The target was a protein tyrosine phosphatase.

Target sequence: MKKILVLCTGNSCRSQMAEGYLKHFAGNKAEVFSAGVERHGVNPKAVEVMKEDGIDISHNTSKNVSRFHNISFDYVITVCDNAKERCPVFPSTAKRFHHNFPDPAKAMGTKDEIMQQFRTVRDLIKQYCAAFIALNISPGNETL

Starting antibody Fv, with VH and VL each numbered sequentially: VH: EVTLKESGPALVKPTQTLTLTCTFSGFSDNTPILGVGWIRQPPGKALEWLANINGKDKKNYNPSLKNRLTISKDTSKNQVVLTMTNMDPVDTATYYCARTVVFVLDVWGQGTMVTVSS VL: DIQMTQSPSSLSASVGDRVTITCLASEDIYGFLAWYQQKPGKAPKLLIYAASFLHSGVPSRFSGSGSGTDYTLTISSLQPEDFATYYCQQYSYGGFTFGGGTKVEIK

A model of the two together, with the target as the first chain:
């Protein structure tokens, strides 16, 4: 069984959404974890927009990457925006992936405008995770 | 092994409707991740995306051609069908179908040349 | 609708040359960019997806980079089989579109 670690700075929004979608698309083909270098708690708006798309992350925790030092991962994915923030580095032999996503926690505007920005980032992450699983974990013949 | 093959007429007269069929094998078209797209290429010119349909019947069309295109699938036959109305000589092109993995085109058919002339 | 501007439209190069091809998107495509190779009379082949990840079986001399609106395909040491036309494709929100292509010819 493949092991996937998803990283961002605080493990509150982007990496939590990615964990949810990677678990959903991978099924029993992979074990999926997420972490950050800071613990910001799981953002309630992230929980809400994931629920709108049928994925329950309400029981997830925000975790520091240090608790995974003894796990050998096959894949490490960073989902922070490395032009705008400090992205975590995780020393490992895992195959490394990175994709820049806007931080929805920094969204400004009305409540509805902020929620729409969360939905936009959610949909970008969903698209990335679906392609990642299909092309790297379950090539060619998986039912999701 | 994933394969796709285009079939349809080699010659169409102006104003007629073109019907192209993509017959595929080696994958299931019943998921939202996988689908089939249609792309065309006029002789000596760039690729142009036409339409896509995924395994849950979600359809996407090139906006500049949307009123001329219809895409559908027949899961029992492993086929995707594209129709394009009101053909014109400028629509002369090689037409490809390709498997989509969330819009990435990872396996392509060999293409079929369609000429539109009187 | 997102427009893709690919440059150059053609280039001449020798075997062993380093070749760089650029795609500019009219708006942020969030790294959802693929690269395709097409040889004369053949269907295109996927080289790279998600801006930088090599598709299975693609030689390591191919690499992709970029973010936001600016993306690059690099061939580190051109081989005889690499003389072809290369296309970028965005696949973010709003559908997907191809660049105009770059023909790589032997010098």
């Amino acid at each position: 069984m493949k092991k996937i670690l998803v990283l961002c700075t605080g493990n509150s929004c982007r990496s939590q959404m990615a964990e949810g979608y990677l678990k959903h698309f991978a099924g029993n083909k992979a074990e999926v974890f997420s972490a950050g270098v800071e613990r910001h708690g799981v953002n309630p708006k992230a929980v809400e927009v994931m629920k709108e798309d049928g994925i329950d992350i309400s029981h997830n925790t925000s975790k520091n990457v240090s608790r995974f030092h003894n796990i050998s991962f096959d894949y490490v994915i960073t989902v922070c925006d490395n032009a705008k923030e400090r992205c975590p580095v995780f020393p490992s032999t895992a195959k490394r992936f990175h994709h820049n996503f806007p931080d929805p926690a920094k969204a400004m505007g009305t409540k509805d405008e902020i929620m729409q920005q969360f939905r936009t980032v959610r949909d970008l992450i969903k698209q990335y995770c679906a392609a990642f699983i299909a092309l790297n974990i379950s090539p060619g013949n998986e039912t999701l | 092994e994933v394969t796709l093959k285009e079939s349809g007429p080699a010659l169409v007269k102006p104003t007629q409707t073109l019907t192209l069929t993509c017959t595929f094998s080696g994958f299931s078209d019943n998921t939202p991740i996988l689908g089939v797209g249609w792309i065309r290429q006029p002789p000596g010119k760039a690729l142009e995306w036409l339409a896509n349909i995924n395994g849950k019947d979600k359809k996407n069309y090139n906006p500049s051609l949307k009123n001329r295109l219809t895409i559908s699938k027949d899961t029992s036959k492993n086929q995707v069908v594209l129709t394009m109305t009101n053909m014109d000589p400028v629509d002369t092109a090689t037409y490809y179908c390709a498997r989509t993995v969330v819009f990435v085109l990872d396996v392509w058919g060999q293409g079929t040349m369609v000429t539109v002339s009187s | 609708d997102i427009q893709m501007t690919q440059s150059p439209s053609s280039l001449s190069a020798s075997v062993g040359d380093r070749v760089t091809i650029t795609c500019l998107a009219s708006e942020d495509i969030y790294g959802f960019l693929a690269w395709y190779q097409q040889k004369p009379g053949k269907a295109p082949k996927l080289l790279i997806y998600a801006a930088s990840f090599l598709h299975s079986g693609v030689p390591s001399r191919f690499s992709g980079s970029g973010s936001g609106t600016d993306y690059t395909l690099t061939i580190s040491s051109l081989q005889p089989e690499d003389f072809a036309t290369y296309y970028c494709q965005q696949y973010s929100y709003g559908g997907f579109t191809f660049g105009g292509g770059t023909k790589v010819e032997i010098k």

All structures and binding effects described here were computed, and none was measured.

## Mutant 1: VL Gly31→Ser

Against the starting design, VL Gly31→Ser in CDR-L1 was predicted to leave the antibody a poorer binder. Serine adds a small polar side chain and restricts the backbone, but neither design could be placed reliably on the target, so no contact explained the result.

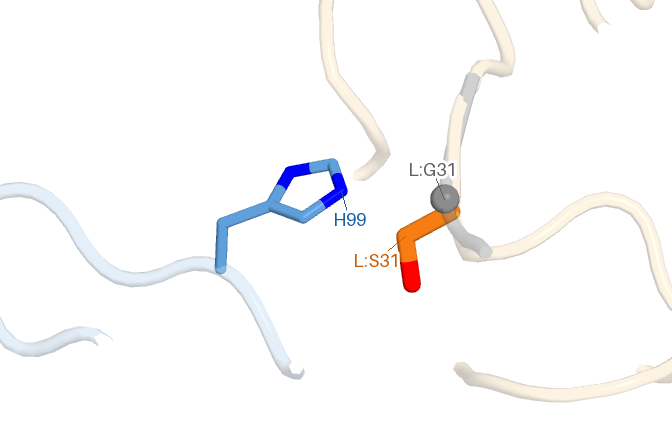
VL Gly31→Ser, with the old residue in gray, the new side chain in orange and target His99 in blue. Only one of the repeated predictions is pictured each time, with dashes for its possible hydrogen bonds; the text follows the consensus of the predictions, so the two can differ.

## Mutant 2: VL Phe32→Leu

VL Phe32→Leu made predicted binding weaker. The edit exchanged a flat aromatic ring in CDR-L1 for a branched aliphatic group. The binding mode remained uncertain, and the starting design stayed the current lead.

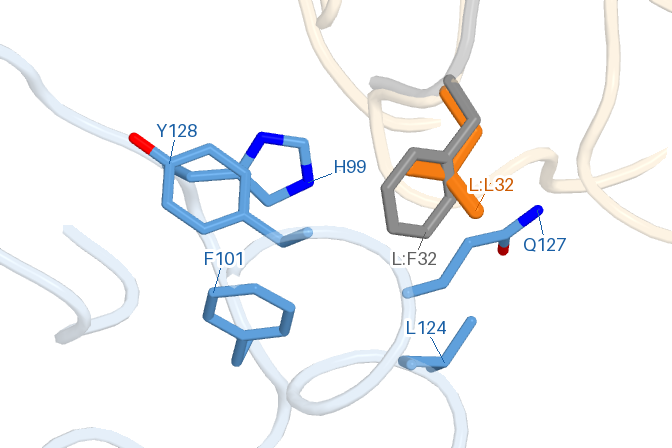
VL Phe32→Leu with target His99, Phe101, Leu124, Gln127 and Tyr128.

## Mutant 3: VL Phe32→Tyr

VL Phe32→Tyr was expected to weaken binding and was not kept. Tyrosine preserved the ring and added a hydroxyl, suggesting that aromatic character alone was insufficient, although there was no dependable model of its contacts.

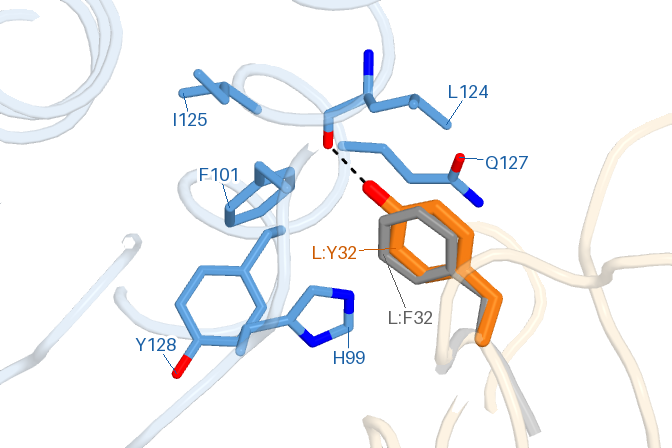
VL Phe32→Tyr with target His99, Phe101, Leu124, Ile125, Gln127 and Tyr128.

## Mutant 4: VL Tyr30→Ile

Introduced into the current lead, VL Tyr30→Ile produced a loss in computed binding. A smaller, β-branched side chain replaced the phenol ring in CDR-L1. With the complex still poorly defined, the cause could not be traced.

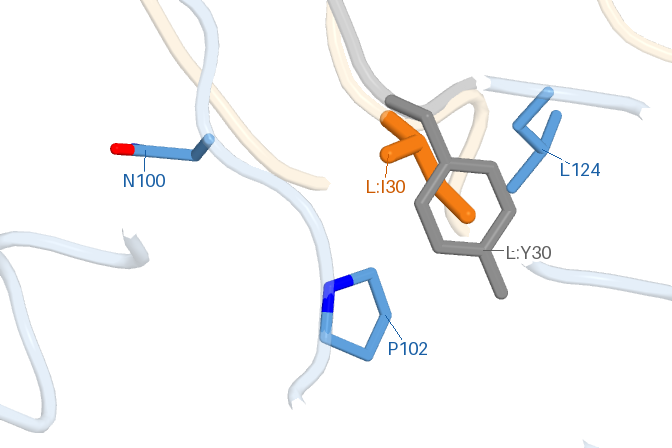
VL Tyr30→Ile with target Asn100, Pro102 and Leu124.

## Mutant 5: VL Phe32→Met

Versus the current lead, the VL Phe32→Met mutant was predicted to be the weaker binder. A flexible hydrophobic chain apparently could not stand in for the phenyl ring, though the antibody's placement was again too uncertain to show why.

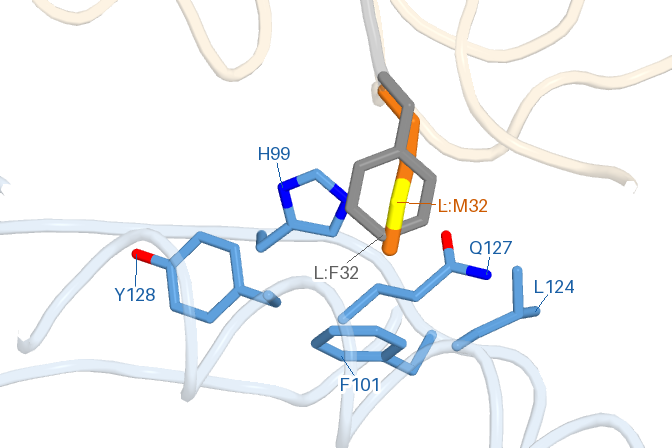
VL Phe32→Met with target His99, Phe101, Leu124, Gln127 and Tyr128.

## Mutant 6: VL Tyr30→Met

For VL Tyr30→Met, the prediction was worse binding. No contacts could be assigned, but together with the isoleucine result this suggested that the position needed more than hydrophobicity. The starting design remained the current lead.

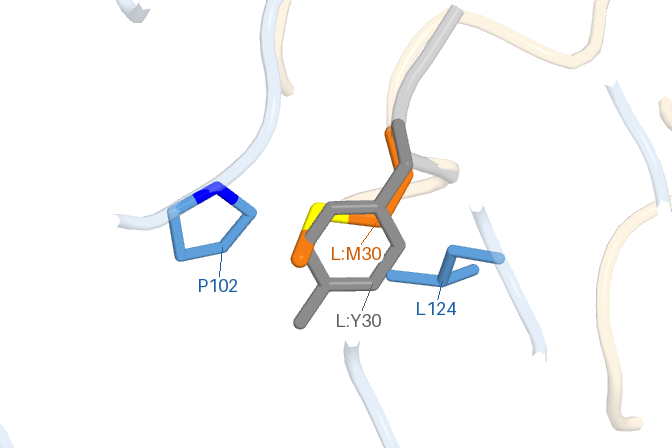
VL Tyr30→Met with target Pro102 and Leu124.

## Mutant 7: VL His55→Met

Against the current lead, VL His55→Met in CDR-L2 was predicted to make the antibody a better binder. The model now settled into a defined binding mode, in which VL Met55 grazed target Leu135. A nonpolar side chain plausibly suited that leucine better than a polar imidazole, although so light a contact hardly explained the whole gain. The edit was carried forward.

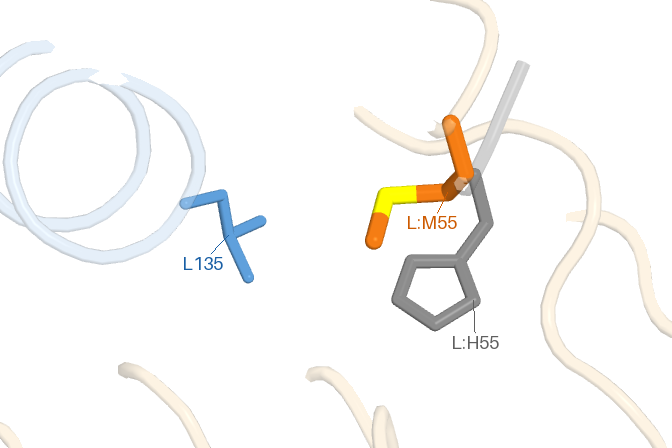
VL His55→Met with target Leu135.

## Mutant 8: VL Tyr30→Arg

VL Tyr30→Arg made modelled binding much weaker. In the current lead, VL Tyr30 lay against target Pro102 and Leu124 and formed a backbone hydrogen bond with target His99. With arginine, the antibody could no longer be placed reliably, and the edit was dropped. Since isoleucine and methionine had also fared poorly, this nonpolar patch probably favored a broad ring, and charge was unlikely to be the only problem.

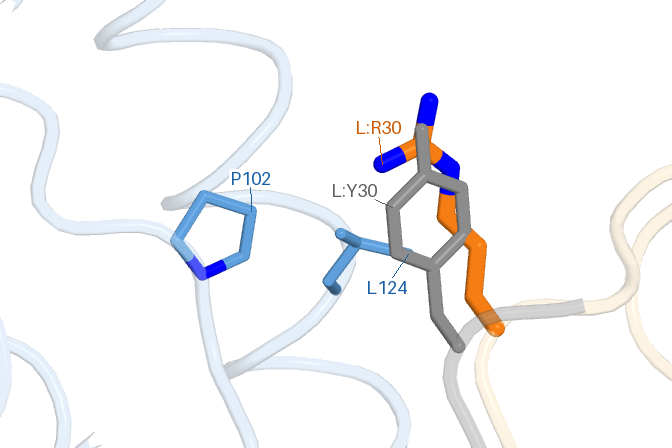
VL Tyr30→Arg with target Pro102 and Leu124.

## Mutant 9: VL Phe32→Leu

VL Phe32→Leu, now tested in the presence of VL Met55, was expected to weaken binding greatly. VL Phe32 had nestled among target His99, Leu124, Gln127 and Tyr128, whereas the leucine mutant had no well-defined binding mode. The phenyl ring probably matched this site in a way that leucine and methionine could not, and tyrosine's hydroxyl may have been too bulky or polar for it. Phenylalanine was retained.

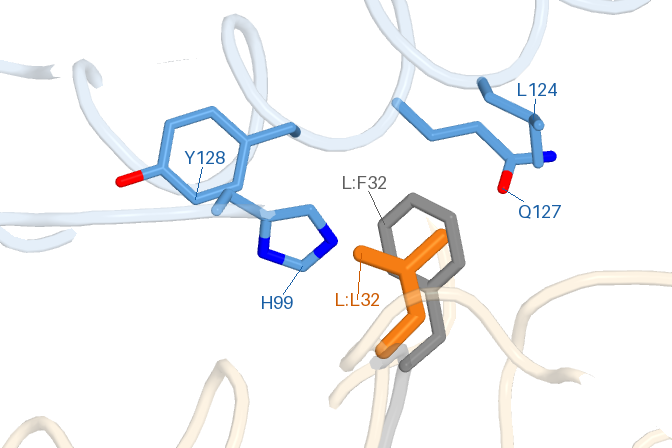
VL Phe32→Leu with target His99, Leu124, Gln127 and Tyr128.

## Mutant 10: VL Tyr91→Glu

Introduced into the current lead, VL Tyr91→Glu in CDR-L3 produced a large gain in predicted binding. Tyrosine had made a backbone hydrogen bond with target Gln127, while glutamate bonded to it through its side chain, a carboxylate being a good acceptor for a glutamine amide. Elsewhere, VH Phe103 came to rest on target Gln127 and Ala131, and VL Phe53 on target Lys95. The benefit may therefore have reflected a wider adjustment of the interface. This mutant became the current lead.

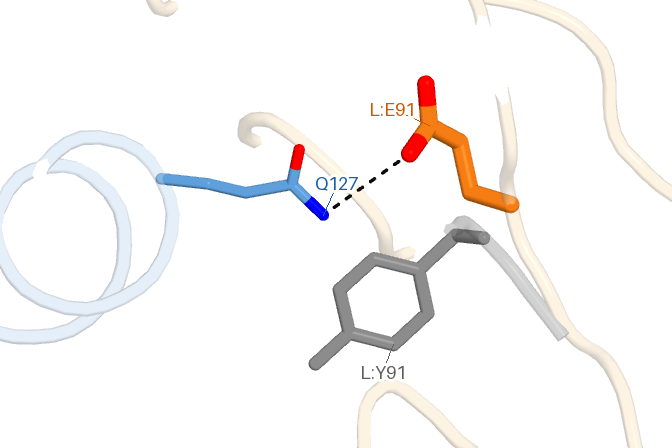
VL Tyr91→Glu with target Gln127.

## Mutant 11: VL Phe53→Met

Versus the current lead, the VL Phe53→Met mutant was predicted to bind about equally well. The CDR-L2 phenylalanine had contacted target Lys95 and Phe97, and methionine kept only the contact with Phe97. Packing against the lysine thus seemed to contribute little. The edit was not carried forward.

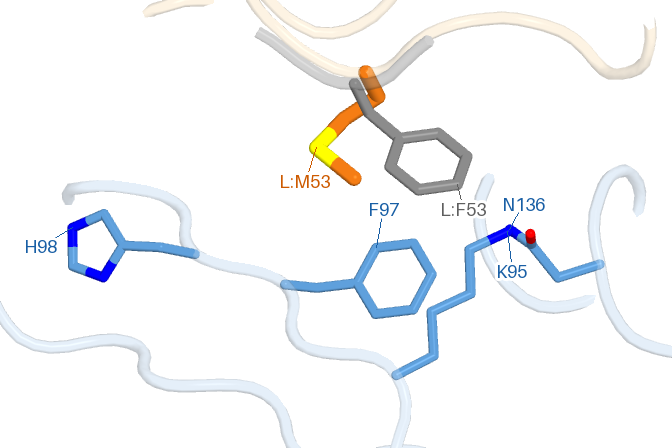
VL Phe53→Met with target Lys95, Phe97, His98 and Asn136.

## Mutant 12: VL Gly31→Leu

For VL Gly31→Leu, the computed outcome was worse binding. Glycine had only brushed target His99, whereas leucine packed against target His99 and Asn100, so added contact did not bring a benefit. Because the much smaller serine had also been unfavorable, CDR-L1 may have needed glycine's backbone freedom or its lack of bulk. Glycine was kept.

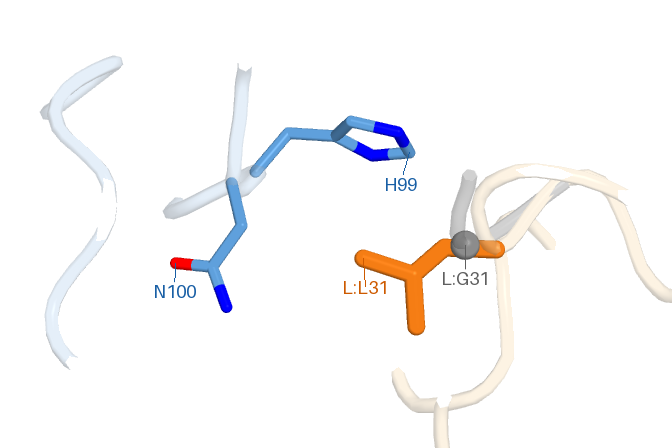
VL Gly31→Leu with target His99 and Asn100.

## Mutant 13: VH Arg99→Lys

Against the current lead, VH Arg99→Lys in CDR-H3 was predicted to leave binding essentially unchanged. Arginine had donated a hydrogen bond to the backbone of target Gly140, while lysine kept the positive charge but only skimmed target Pro139. VH Thr31 gained contact with target Glu142, VL Phe53 left target Lys95, and VL Glu91 lost its bond to target Gln127. These changes were apparently minor or offsetting, and the edit was not adopted.

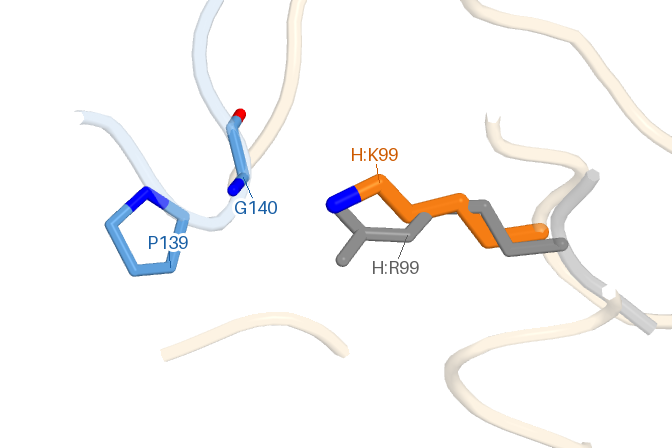
VH Arg99→Lys with target Pro139 and Gly140.

## Mutant 14: VH Phe103→Gln

VH Phe103→Gln in CDR-H3 was expected to leave binding about as it was. The ring had rested on target Gln127 and Ala131, whereas the polar glutamine scarcely reached Gln127. Also lost were the contacts of VH Ile33 with target Ala130 and VL Phe53 with target Lys95, and the bond from VL Glu91 to target Gln127. New packing of VL Tyr49, Phe53 and Met55 against target Ala131, Phe132 and Leu135, respectively, may have compensated. The current lead was unchanged.

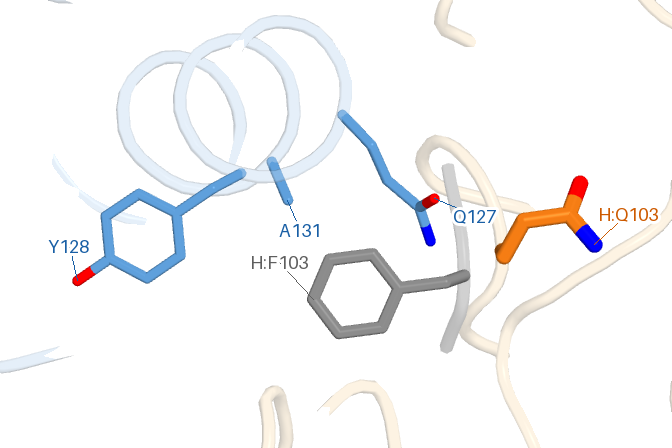
VH Phe103→Gln with target Gln127, Tyr128 and Ala131.

## Mutant 15: VL Phe32→His

Introduced into the current lead, VL Phe32→His produced a large loss in modelled binding. Histidine hydrogen-bonded to target Gln127 and met target Tyr128 through packing and a backbone hydrogen bond, but gave up phenylalanine's packing against target His99, Leu124 and Gln127. VL Ser52 gained a bond to the backbone of target His98, VL Phe53 traded target Lys95 for His98 and Phe132, and VL Glu91 lost its bond to target Gln127. As with the other replacements here, the likely cost was the close nonpolar fit of the phenyl ring, which new polar contacts did not repay. The edit was discarded.

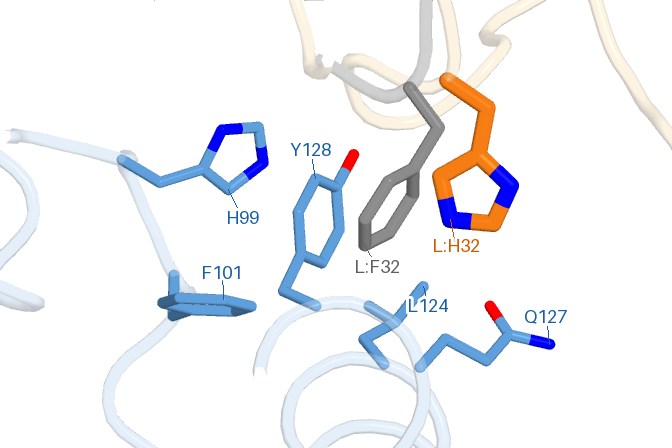
VL Phe32→His with target His99, Phe101, Leu124, Gln127 and Tyr128.

## Mutant 16: VL Phe53→Asn

VL Phe53→Asn made predicted binding stronger. Asparagine gave up the contact with target Lys95 but kept that with Phe97, packed against target Tyr128, and hydrogen-bonded to both Tyr128 and the backbone of target His98. Its compact amide probably satisfied polar groups that neither phenylalanine nor methionine could. In addition, VL Ser52 bonded to the backbone of target His98, VH Arg99 bonded to that of target Pro139, and VL Met55 settled against target Leu135. The edit was carried forward.

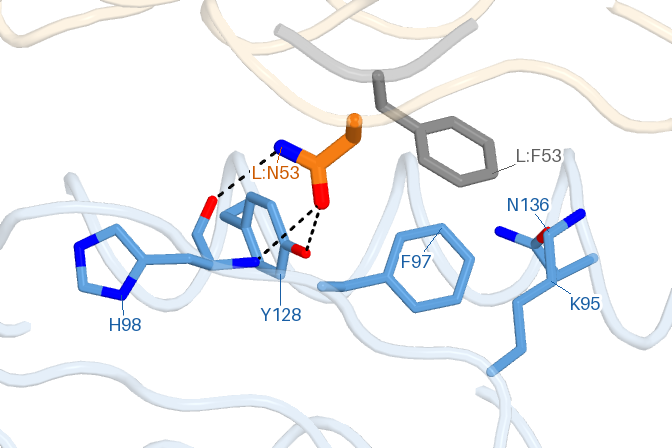
VL Phe53→Asn with target Lys95, Phe97, His98, Tyr128 and Asn136.

## Mutant 17: VH Ile33→Val

Versus the current lead, the VH Ile33→Val mutant was predicted to be about as good a binder. The shorter CDR-H1 side chain preserved the contact with target Ala130 and added one with target Leu144. Either β-branched hydrophobic residue seemed adequate, and isoleucine was retained.

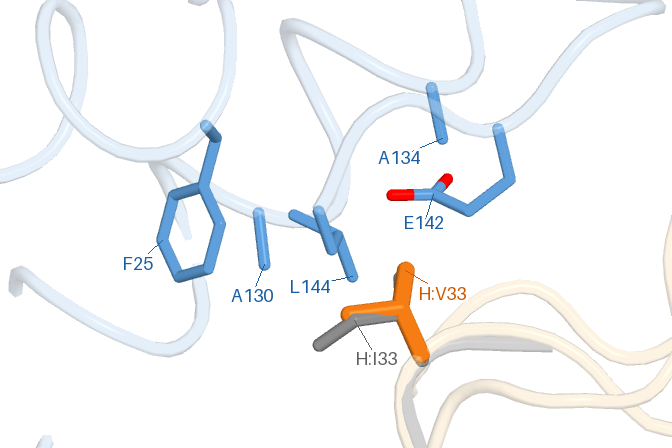
VH Ile33→Val with target Phe25, Ala130, Ala134, Glu142 and Leu144.

## Final design

The best design overall was mutant 16, carrying VL His55→Met/Tyr91→Glu/Phe53→Asn. It was predicted to bind far better than the starting design, and its interface was modelled with confidence.

Final sequence: VH: EVTLKESGPALVKPTQTLTLTCTFSGFSDNTPILGVGWIRQPPGKALEWLANINGKDKKNYNPSLKNRLTISKDTSKNQVVLTMTNMDPVDTATYYCARTVVFVLDVWGQGTMVTVSS VL: DIQMTQSPSSLSASVGDRVTITCLASEDIYGFLAWYQQKPGKAPKLLIYAASNLMSGVPSRFSGSGSGTDYTLTISSLQPEDFATYYCQQESYGGFTFGGGTKVEIK

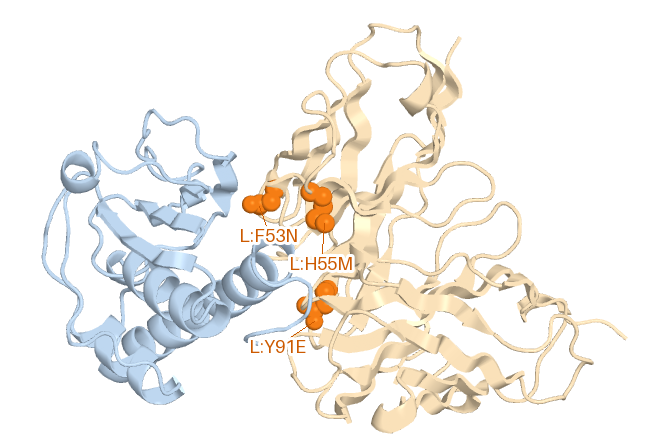
The final complex, with the target in pale blue, the antibody in pale orange and the side chains that differ from the start as orange spheres.

## What the predictions favored

In CDR-L1, the predictions favored tyrosine at VL 30 against target Leu124, glycine at VL 31, and phenylalanine at VL 32 among target His99, Leu124, Gln127 and Tyr128. In CDR-L2, they favored a small amide at VL 53, able to bond to target Tyr128 and the His98 backbone, and a nonpolar methionine at VL 55 beside target Leu135. The framework residue VL Tyr49 complemented these by contacting target Phe97 and Leu135 and bonding to Asn136. At VL 91, glutamate was strongly preferred to tyrosine, although its bond to target Gln127 was not prominent in the final model and was probably not the sole reason.

On the heavy chain, VH Ile33, Val101, Val102 and Phe103 laid hydrophobic side chains along the target helix bearing Gln127, Ala130, Ala131 and Leu135, with VH Asp106 also touching Leu135. VH Phe27, Leu34 and Arg99 met the target loop from Pro139 to Asn141. The edits tested at VH 33, 99 and 103 were tolerated without predicted gain.

The predictions argued against aliphatic or positively charged residues at VL 30, added side chains at VL 31, and aliphatic or more polar substitutes for the phenyl ring at VL 32, even when these offered extra packing or hydrogen bonds.